The target was (3R)-hydroxymyristoyl-[ACP] dehydratase from Pseudomonadota, an enzyme of bacterial fatty acid synthesis. The sequence used may represent a single domain.

Target sequence: MNTTHYTIPLDHPTFAGHFPGSPILPGVVLLDLALQSIADANNIVFNQYTLNSVKFIHPARPGDVLTITHKHTDSGAIHFSINTASHQIASGSMTLTP

Starting minibinder, 87 residues: QPFSNAELGITRNGDILVIKATAKSGIVVTDTVDLAKEPDGFRPVPVDVFEQDGELHFLFFDKKFRPVLLKVFDANGNLVREEDLRQ

Predicted structure:
Amino acid sequence: MNTTHYTIPLDHPTFAGHFPGSPILPGVVLLDLALQSIADANNIVFNQYTLNSVKFIHPARPGDVLTITHKHTDSGAIHFSINTASHQIASGSMTLTP
Amino acid sequence: QPFSNAELGITRNGDILVIKATAKSGIVVTDTVDLAKEPDGFRPVPVDVFEQDGELHFLFFDKKFRPVLLKVFDANGNLVREEDLRQ
Repeated sequence: MNTTHYTIPLDHPTFAGHFPGSPILPGVVLLDLALQSIADANNIVFNQYTLNSVKFIHPARPGDVLTITHKHTDSGAIHFSINTASHQIASGSMTLTP
Repeated sequence: QPFSNAELGITRNGDILVIKATAKSGIVVTDTVDLAKEPDGFRPVPVDVFEQDGELHFLFFDKKFRPVLLKVFDANGNLVREEDLRQ
């Protein structure tokens, strides 16, 4: 089980267009954070992979502190979760294609 | 909706990206993208998927999180709009 933390900046560049009056961190940024955490822990280059069952459960907003965890399963898949203290934000799994 | 609410599957093999998205509304889209055709490069996972006004949007980002391409699919999964967003 590997864990990293990320505090969402109040002025994240994606907020200007996503969404006016109600800033929400885009799902692509959440996935980028998860994949970066997995890459750093495992020395992986992400040009051959499958992401499965990615779900965006609750919006993540400016100032939220994200806890990003991942673990390897017996099947070889890597499961990840992104949470705040109060909510699950996103989850999914990744398989590296040999 | 003010946030992404699609369930998302992605397979990447080098420059070929296969995206399968299932919106909360039930819209299902599969799209294949050749990343080598995009000159500015992409993030390792370069697509954000969200539903708006009954249409499923695939928004693609370059390495600096700038939007570069938008694809919009209707309720039947057909591509109805594609926009190049590069400067």

The site comprised a target strand running through Tyr49, Leu51 and Val54, a helix bearing Val28, Leu31 and Asp32, and neighbouring loops. The binder's first strand paired with the target strand through backbone hydrogen bonds, while binder Arg43, Val45, Asp48, Phe61 and Phe65 met the helix.

All structures and binding outcomes were predictions, with no experimental measurements behind them. Each design was made by mutating the template, meaning the best binder up to that point.

## Design 1

Phenylalanine 3 to methionine and phenylalanine 65 to histidine were introduced in binder loops; predicted affinity decreased. Phe3 had rested against target Ile24 and Pro59, whereas methionine only grazed Ile24. His65 kept target Val29 and hydrogen-bonded to Asp32, but lost Thr14. Reduced hydrophobic contact at either position may have been responsible.

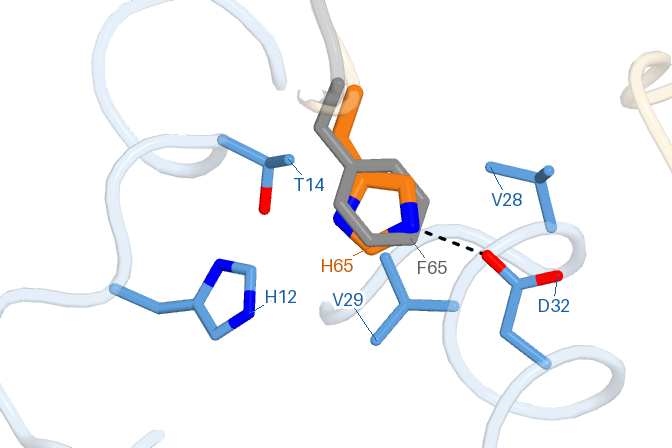
Phenylalanine 65 to histidine, with the old side chain in gray, the new in orange, and target residues including Thr14, Val29 and Asp32 in blue. These views use one predicted model apiece and draw its polar contacts as dashes; the text goes by what most predictions agree on, which may be fewer bonds.

## Design 2

There was reason to expect that arginine 12 to methionine made binding weaker. Both residues, in the first strand, paired with the backbone of target Tyr49 and packed against it. The contacts did not explain the decline, although loss of the positive charge may have mattered.

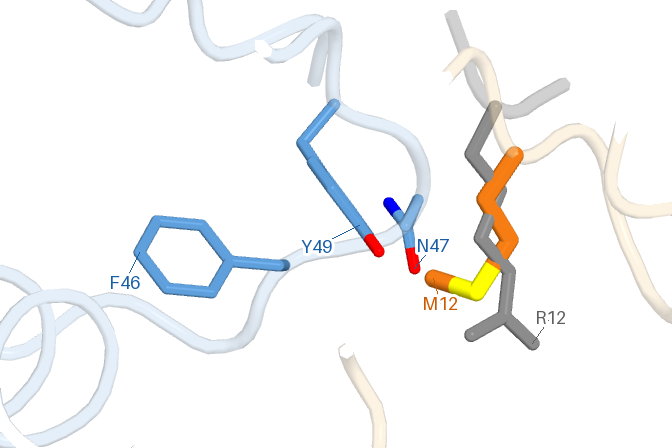
Arginine 12 to methionine beside target Phe46, Asn47 and Tyr49.

## Design 3

With valine 18 to isoleucine, modelled engagement with the target remained about steady. Neither residue made lasting target contact from this second-strand position, and the template was retained.

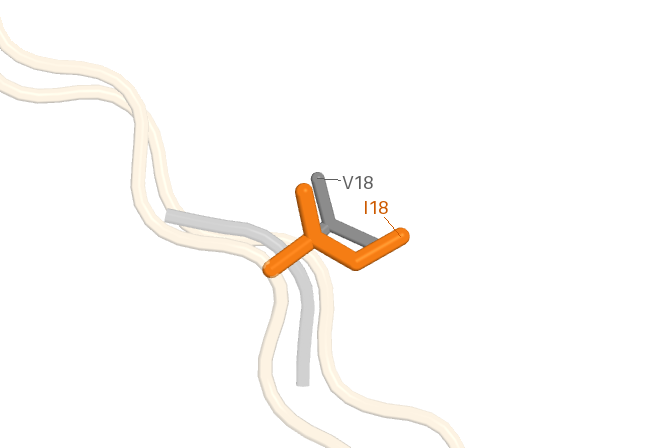
Valine 18 to isoleucine, with no target residue near enough to draw.

## Design 4

Proline 2 to valine, glutamate 7 to tryptophan, isoleucine 10 to tryptophan and arginine 43 to tyrosine made the predicted interaction much weaker. In the template, the first three positions lay against target Phe19, Lys55 and Leu51, respectively, and Arg43 formed a salt bridge with target Asp32. The mutant could not be placed reliably, and the effects of added bulk and lost charge were inseparable.

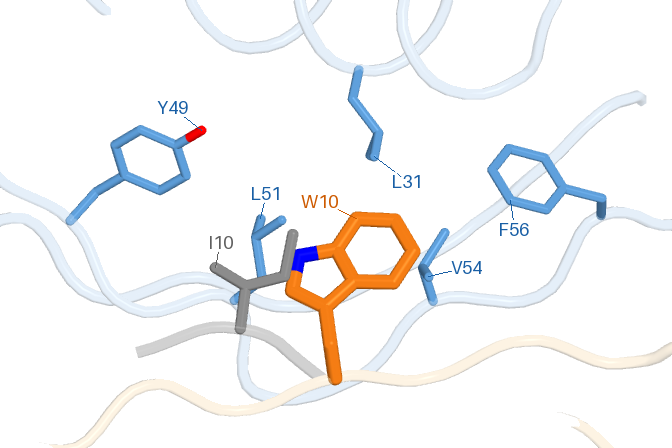
Isoleucine 10 to tryptophan near target Leu31, Tyr49, Leu51 and Val54.

## Design 5

The first strand received leucine 8 to methionine, glycine 9 to valine, isoleucine 10 to tryptophan and arginine 12 to lysine; computed affinity fell sharply. Binder positions 8, 10 and 12 had paired with target Val54, Leu51 and Tyr49, but no dependable complex now emerged. Trp10, shared with design 4, may have been too large, though it was never tested alone.

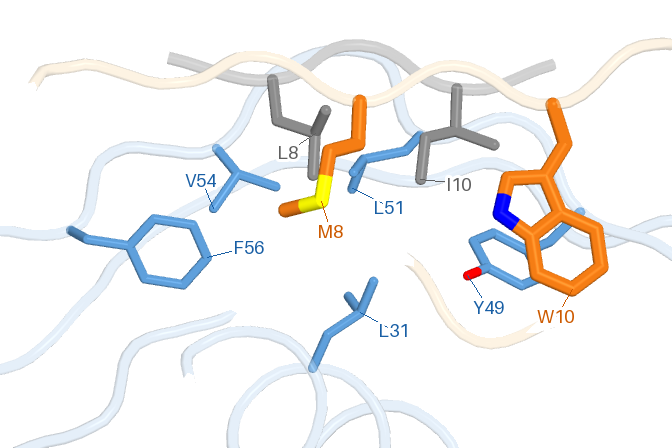
Leucine 8 to methionine and isoleucine 10 to tryptophan near target Leu51, Val54 and Phe56.

## Design 6

Isoleucine 10 to asparagine with aspartate 48 to leucine was expected to make binding far weaker. Binder Asp48 had hydrogen-bonded to the backbone of target Gly27 and Val28 at the start of the helix, where exposed amides suit a carboxylate. Leucine could not supply such bonds, and asparagine removed a hydrophobic partner of target Leu51. Either loss could have contributed, but the mutant's placement was uncertain.

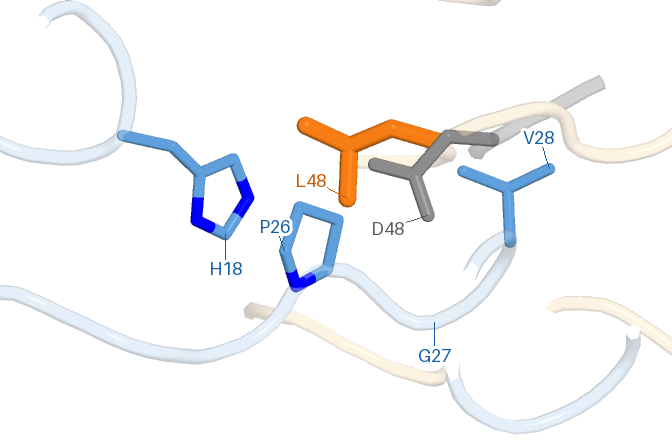
Aspartate 48 to leucine, overlaid on the template's pose, near target His18, Pro26, Gly27 and Val28.

## Design 7

With glutamate 7 to alanine and glycine 14 to serine, predicted engagement faded. Ser14 preserved the backbone bond to target Asn47, but Ala7 no longer reached target Lys55, and binder Leu8 lost its backbone pairing with target Val54. Removing an acidic side chain beside a lysine was a plausible cost.

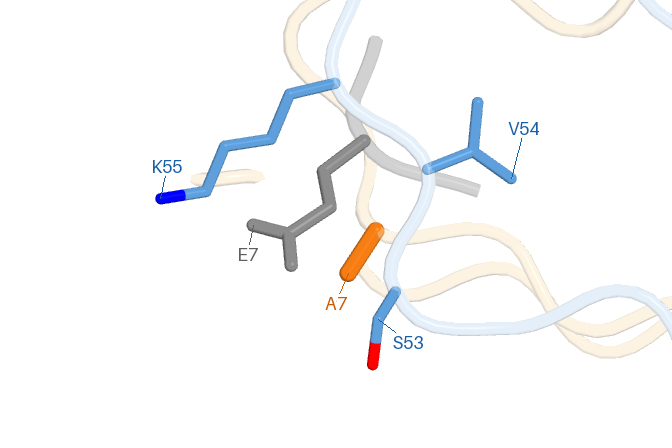
Glutamate 7 to alanine opposite target Ser53, Val54 and Lys55.

## Design 8

Relative to the template, arginine 12 to threonine and glycine 14 to tryptophan made the modelled interaction much weaker. These positions had bonded to the backbone of target Tyr49 and Asn47, respectively. No reliable binding geometry was obtained; one possibility was that the loop after the first strand could not accommodate an indole ring.

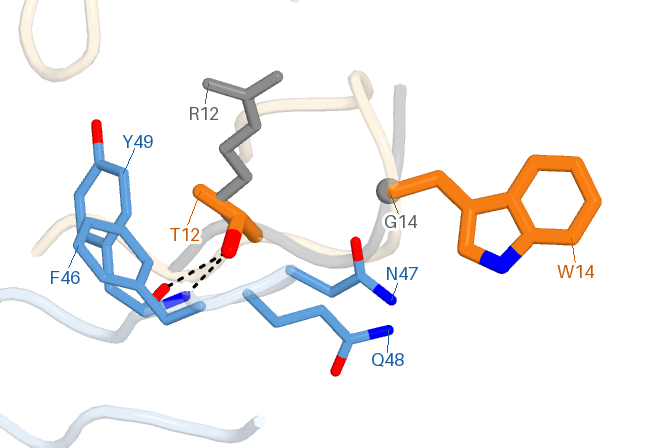
Arginine 12 to threonine and glycine 14 to tryptophan beside target Phe46 through Tyr49.

## Design 9

Leucine 8 to glycine was introduced alone; predicted affinity decreased. Backbone pairing with target Val54 gave way to glancing contacts along the target strand. Because glycine can form the same backbone bonds, the loss suggested that a side chain helped hold this segment in a strand conformation.

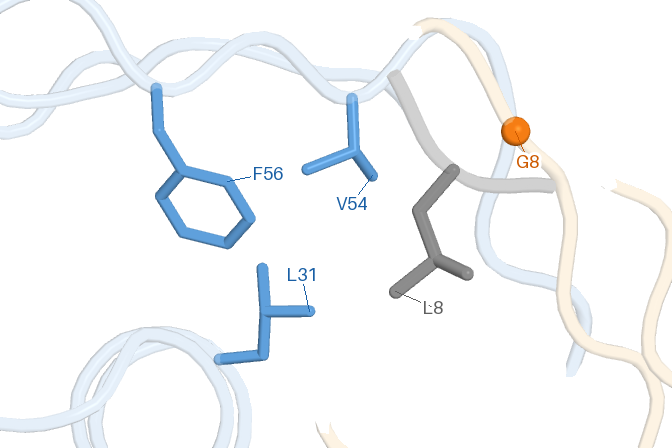
Leucine 8 to glycine near target Leu31, Val54 and Phe56.

## Design 10

There was reason to expect that leucine 17 to glutamine with glycine 41 to leucine weakened binding. Second-strand position 17 lost its marginal contact with target Tyr49, while loop position 41 had no persistent partner before or after. The effect may have been indirect, since binder Gly14 lost its bond to target Asn47 and binder Asp48 its packing against target Val28.

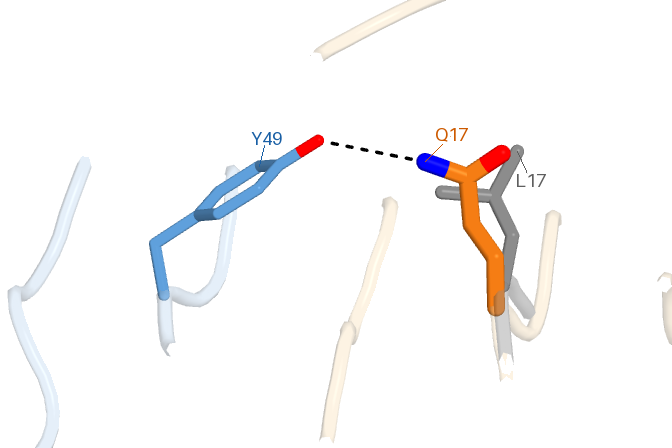
Leucine 17 to glutamine near target Tyr49.

## Design 11

With proline 2 to leucine, leucine 8 to methionine, proline 46 to tyrosine and phenylalanine 65 to tyrosine, computed engagement faded severely. Pro2 had contacted target Phe19, Pro46 had brushed target Val28, and Phe65 had covered target Thr14, Val29 and Asp32. Replacing both prolines may have loosened the binder's loops, but there was no trustworthy complex to inspect.

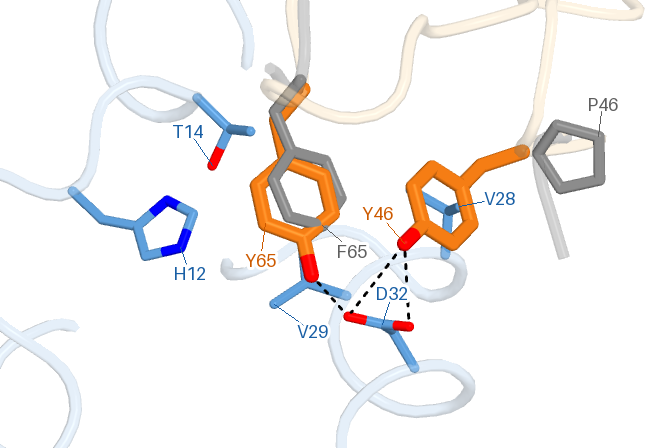
Phenylalanine 65 to tyrosine and proline 46 to tyrosine near target Thr14, Val28, Val29 and Asp32.

## Design 12

Glycine 9 to aspartate made the predicted interaction stronger. Glycine had only skimmed target Leu51, whereas aspartate hydrogen-bonded to the backbone of target Ser53. Neighbouring binder Leu8 also gained backbone pairing with Ser53. A hydrogen-bond acceptor on a less flexible residue probably secured the paired strands, and this design became the template.

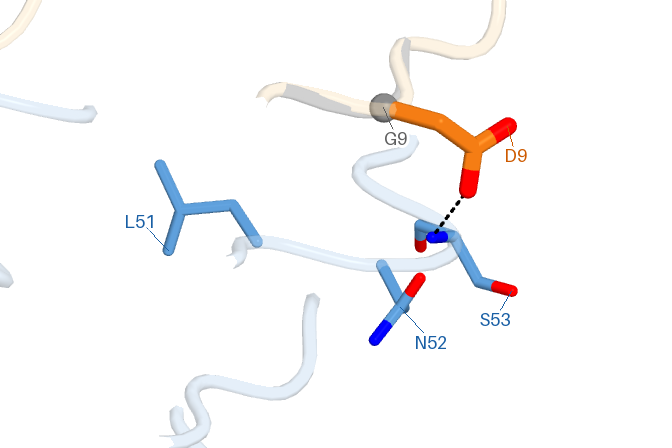
Glycine 9 to aspartate beside target Leu51, Asn52 and Ser53.

## Design 13

Phenylalanine 3 to tyrosine and proline 44 to arginine were introduced in binder loops; predicted affinity increased. In the current template, Phe3 lay along target Phe56 through Pro59, whereas Tyr3 settled against target His18, Phe19 and Ile24. Arg44 kept the backbone bond to target Tyr49, added packing against Leu35, Gln36 and Phe46, and hydrogen-bonded to Gln36. Its long aliphatic stem and polar tip appeared to suit this mixed surface. Both mutations were carried forward, their separate contributions unresolved.

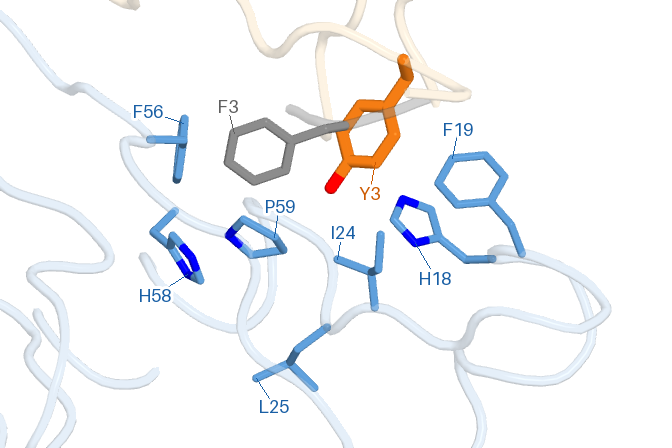
Phenylalanine 3 to tyrosine among target His18, Phe19, Ile24, Phe56 and Pro59.

## Design 14

Asparagine 5 to leucine with arginine 44 to alanine was expected to weaken binding greatly. Loop position 5 lost contact with target Phe56. Ala44 retained the backbone bond to target Tyr49 but none of the contacts with Leu35, Gln36 or Phe46. This was consistent with a need for reach at position 44, although Leu5 may have shared the cost.

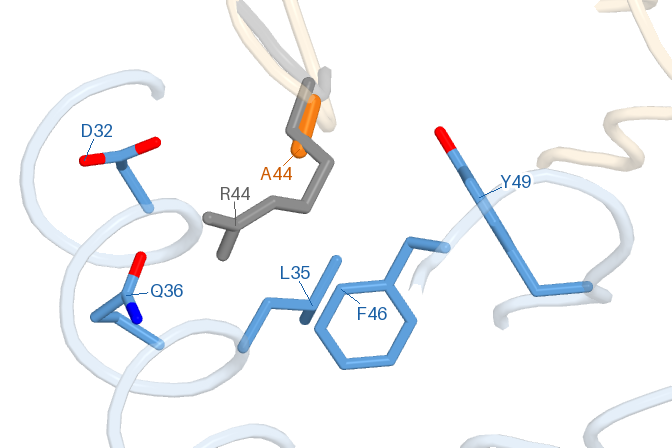
Arginine 44 to alanine near target Leu35, Gln36, Phe46 and Tyr49.

## Design 15

With glutamate 7 to aspartate, threonine 11 to isoleucine, lysine 37 to glutamate and glycine 41 to leucine, modelled engagement intensified. Asp7 formed a salt bridge with target Lys55, against which glutamate had only packed, suggesting that the shorter chain positioned the charge better. Position 11 remained in light contact with target Tyr49 and Thr50, and positions 37 and 41 had no lasting partners.

At the helix, binder Phe42 and Val45 gained packing against target Asp32, whose salt bridge now came from binder Arg44 instead of Arg43. No single mutation could be credited, and all four entered the template.

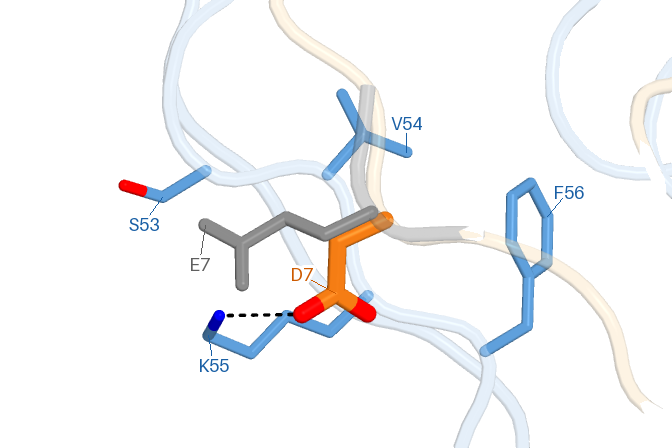
Glutamate 7 to aspartate beside target Ser53 through Phe56.

## Design 16

Asparagine 5 to glutamine, arginine 12 to methionine, arginine 44 to aspartate and valine 45 to serine made the computed interaction far weaker. The binder shifted, and although Gln5 still met target Phe56, Met12 lost backbone pairing with target Tyr49. Asp44 replaced the salt bridge to target Asp32 with a potentially repulsive charge, while Ser45 gave up valine's packing against target Leu31, Asp32 and Leu35. Both changes seemed poorly matched to an acidic, partly hydrophobic helix face.

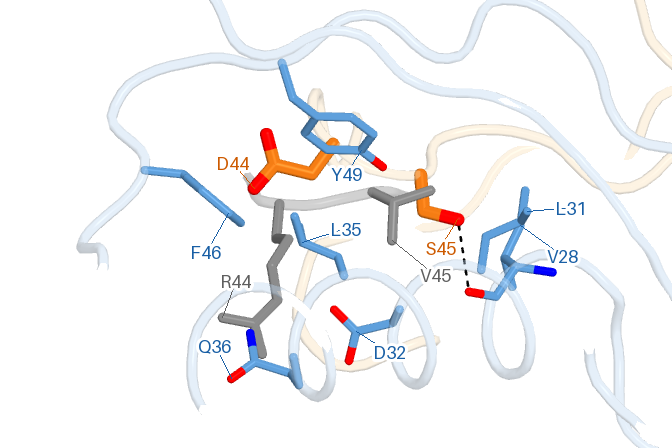
Arginine 44 to aspartate and valine 45 to serine near target Val28, Leu31, Asp32 and Leu35.

## Design 17

The binder received leucine 8 to isoleucine, isoleucine 10 to tyrosine, leucine 17 to tyrosine and phenylalanine 65 to methionine; predicted affinity decreased. Strand pairing survived, Tyr10 additionally reached target Leu31 and Val54, and position 17 remained peripheral. Met65, however, kept only target Thr14, losing Val28, Val29 and Asp32. That loss may have outweighed the gains along the strand.

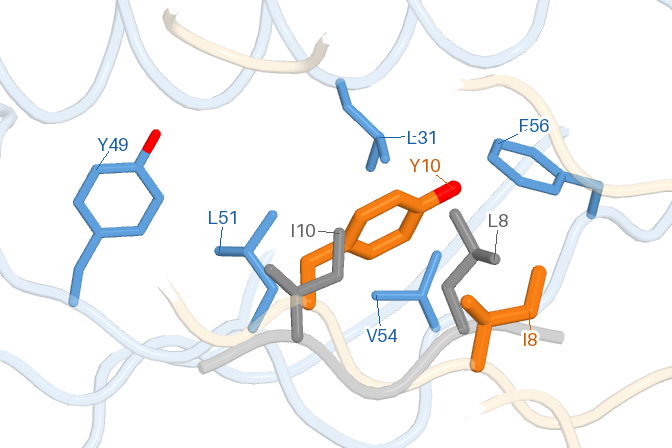
Isoleucine 10 to tyrosine and leucine 8 to isoleucine near target Leu31, Leu51, Val54 and Phe56.

## Design 18

There was reason to expect that asparagine 5 to aspartate with glutamate 38 to asparagine made binding weaker. Packing between position 5 and target Phe56 dwindled, while loop position 38 stayed out of the interface. A carboxylate was perhaps less suitable than a neutral amide beside the aromatic ring.

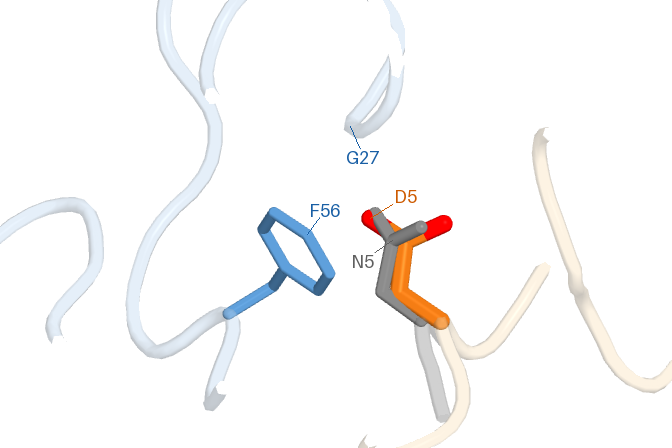
Asparagine 5 to aspartate near target Gly27 and Phe56.

## Design 19

With valine 18 to isoleucine and aspartate 31 to tyrosine, predicted engagement intensified. Neither strand position contacted the target steadily, before or after. Elsewhere, binder Arg12 gained packing against target Asn47 and a hydrogen bond to Tyr49, and binder Phe42 reached target Val28, although binder Val45 and Asp48 lost some contacts. Ile18 had been neutral on the starting template, hinting at an indirect effect of Tyr31, but the mechanism remained unclear. Both mutations were kept.

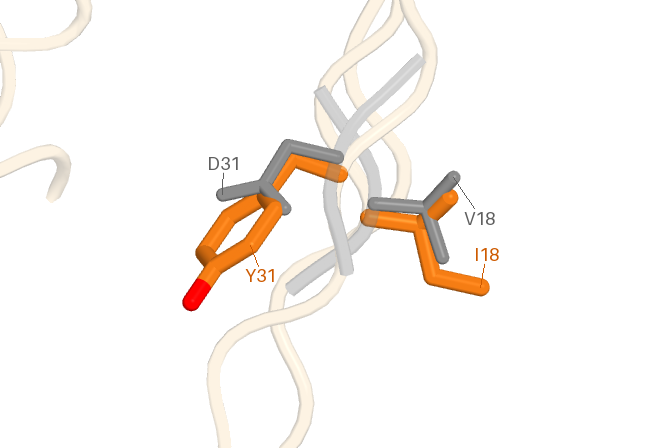
Valine 18 to isoleucine and aspartate 31 to tyrosine, with no target residue near enough to draw.

## Final design and target preferences

Design 19 was the best overall and was predicted to bind far better than the starting binder. It combined the mutations of designs 12, 13, 15 and 19.

Final sequence: QPYSNADLDIIRNGDILIIKATAKSGIVVTYTVDLAEEPDLFRRVPVDVFEQDGELHFLFFDKKFRPVLLKVFDANGNLVREEDLRQ

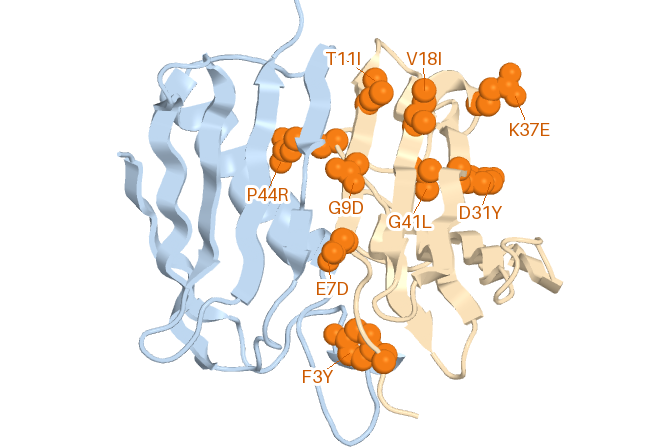
The final complex, with the target in pale blue, the binder in pale orange, and side chains differing from the start as orange spheres.

The predictions favoured a binder strand paired with target Asn47 through Val54 by way of binder positions 8, 10, 12 and 14. The preferred residues were leucine at 8, isoleucine at 10 against target Leu51, arginine at 12 against target Tyr49, and glycine at 14. Aspartate at 9, bonding to target Ser53, was the only gain isolated by a single mutation. Grouped mutations supported aspartate at 7 opposite target Lys55, asparagine at 5 beside target Phe56, and tyrosine at 3 against the target loop around Phe19.

At the helix, the models favoured a long, positive side chain at binder 44 for target Asp32, Leu35 and Gln36, a hydrophobic residue at 45 for target Leu31, and aspartate at 48 for the backbone of target Gly27 and Val28. Binder phenylalanines 42, 61 and 65 covered the patch around target Val28 and Val29.

The predictions disfavoured glycine at binder position 8 and methionine at 12. Less certainly, because other mutations accompanied them, they also argued against tryptophan at 10 or 14, a short or acidic residue at 44, serine at 45, leucine at 48, and replacement of Asn5 or Phe65.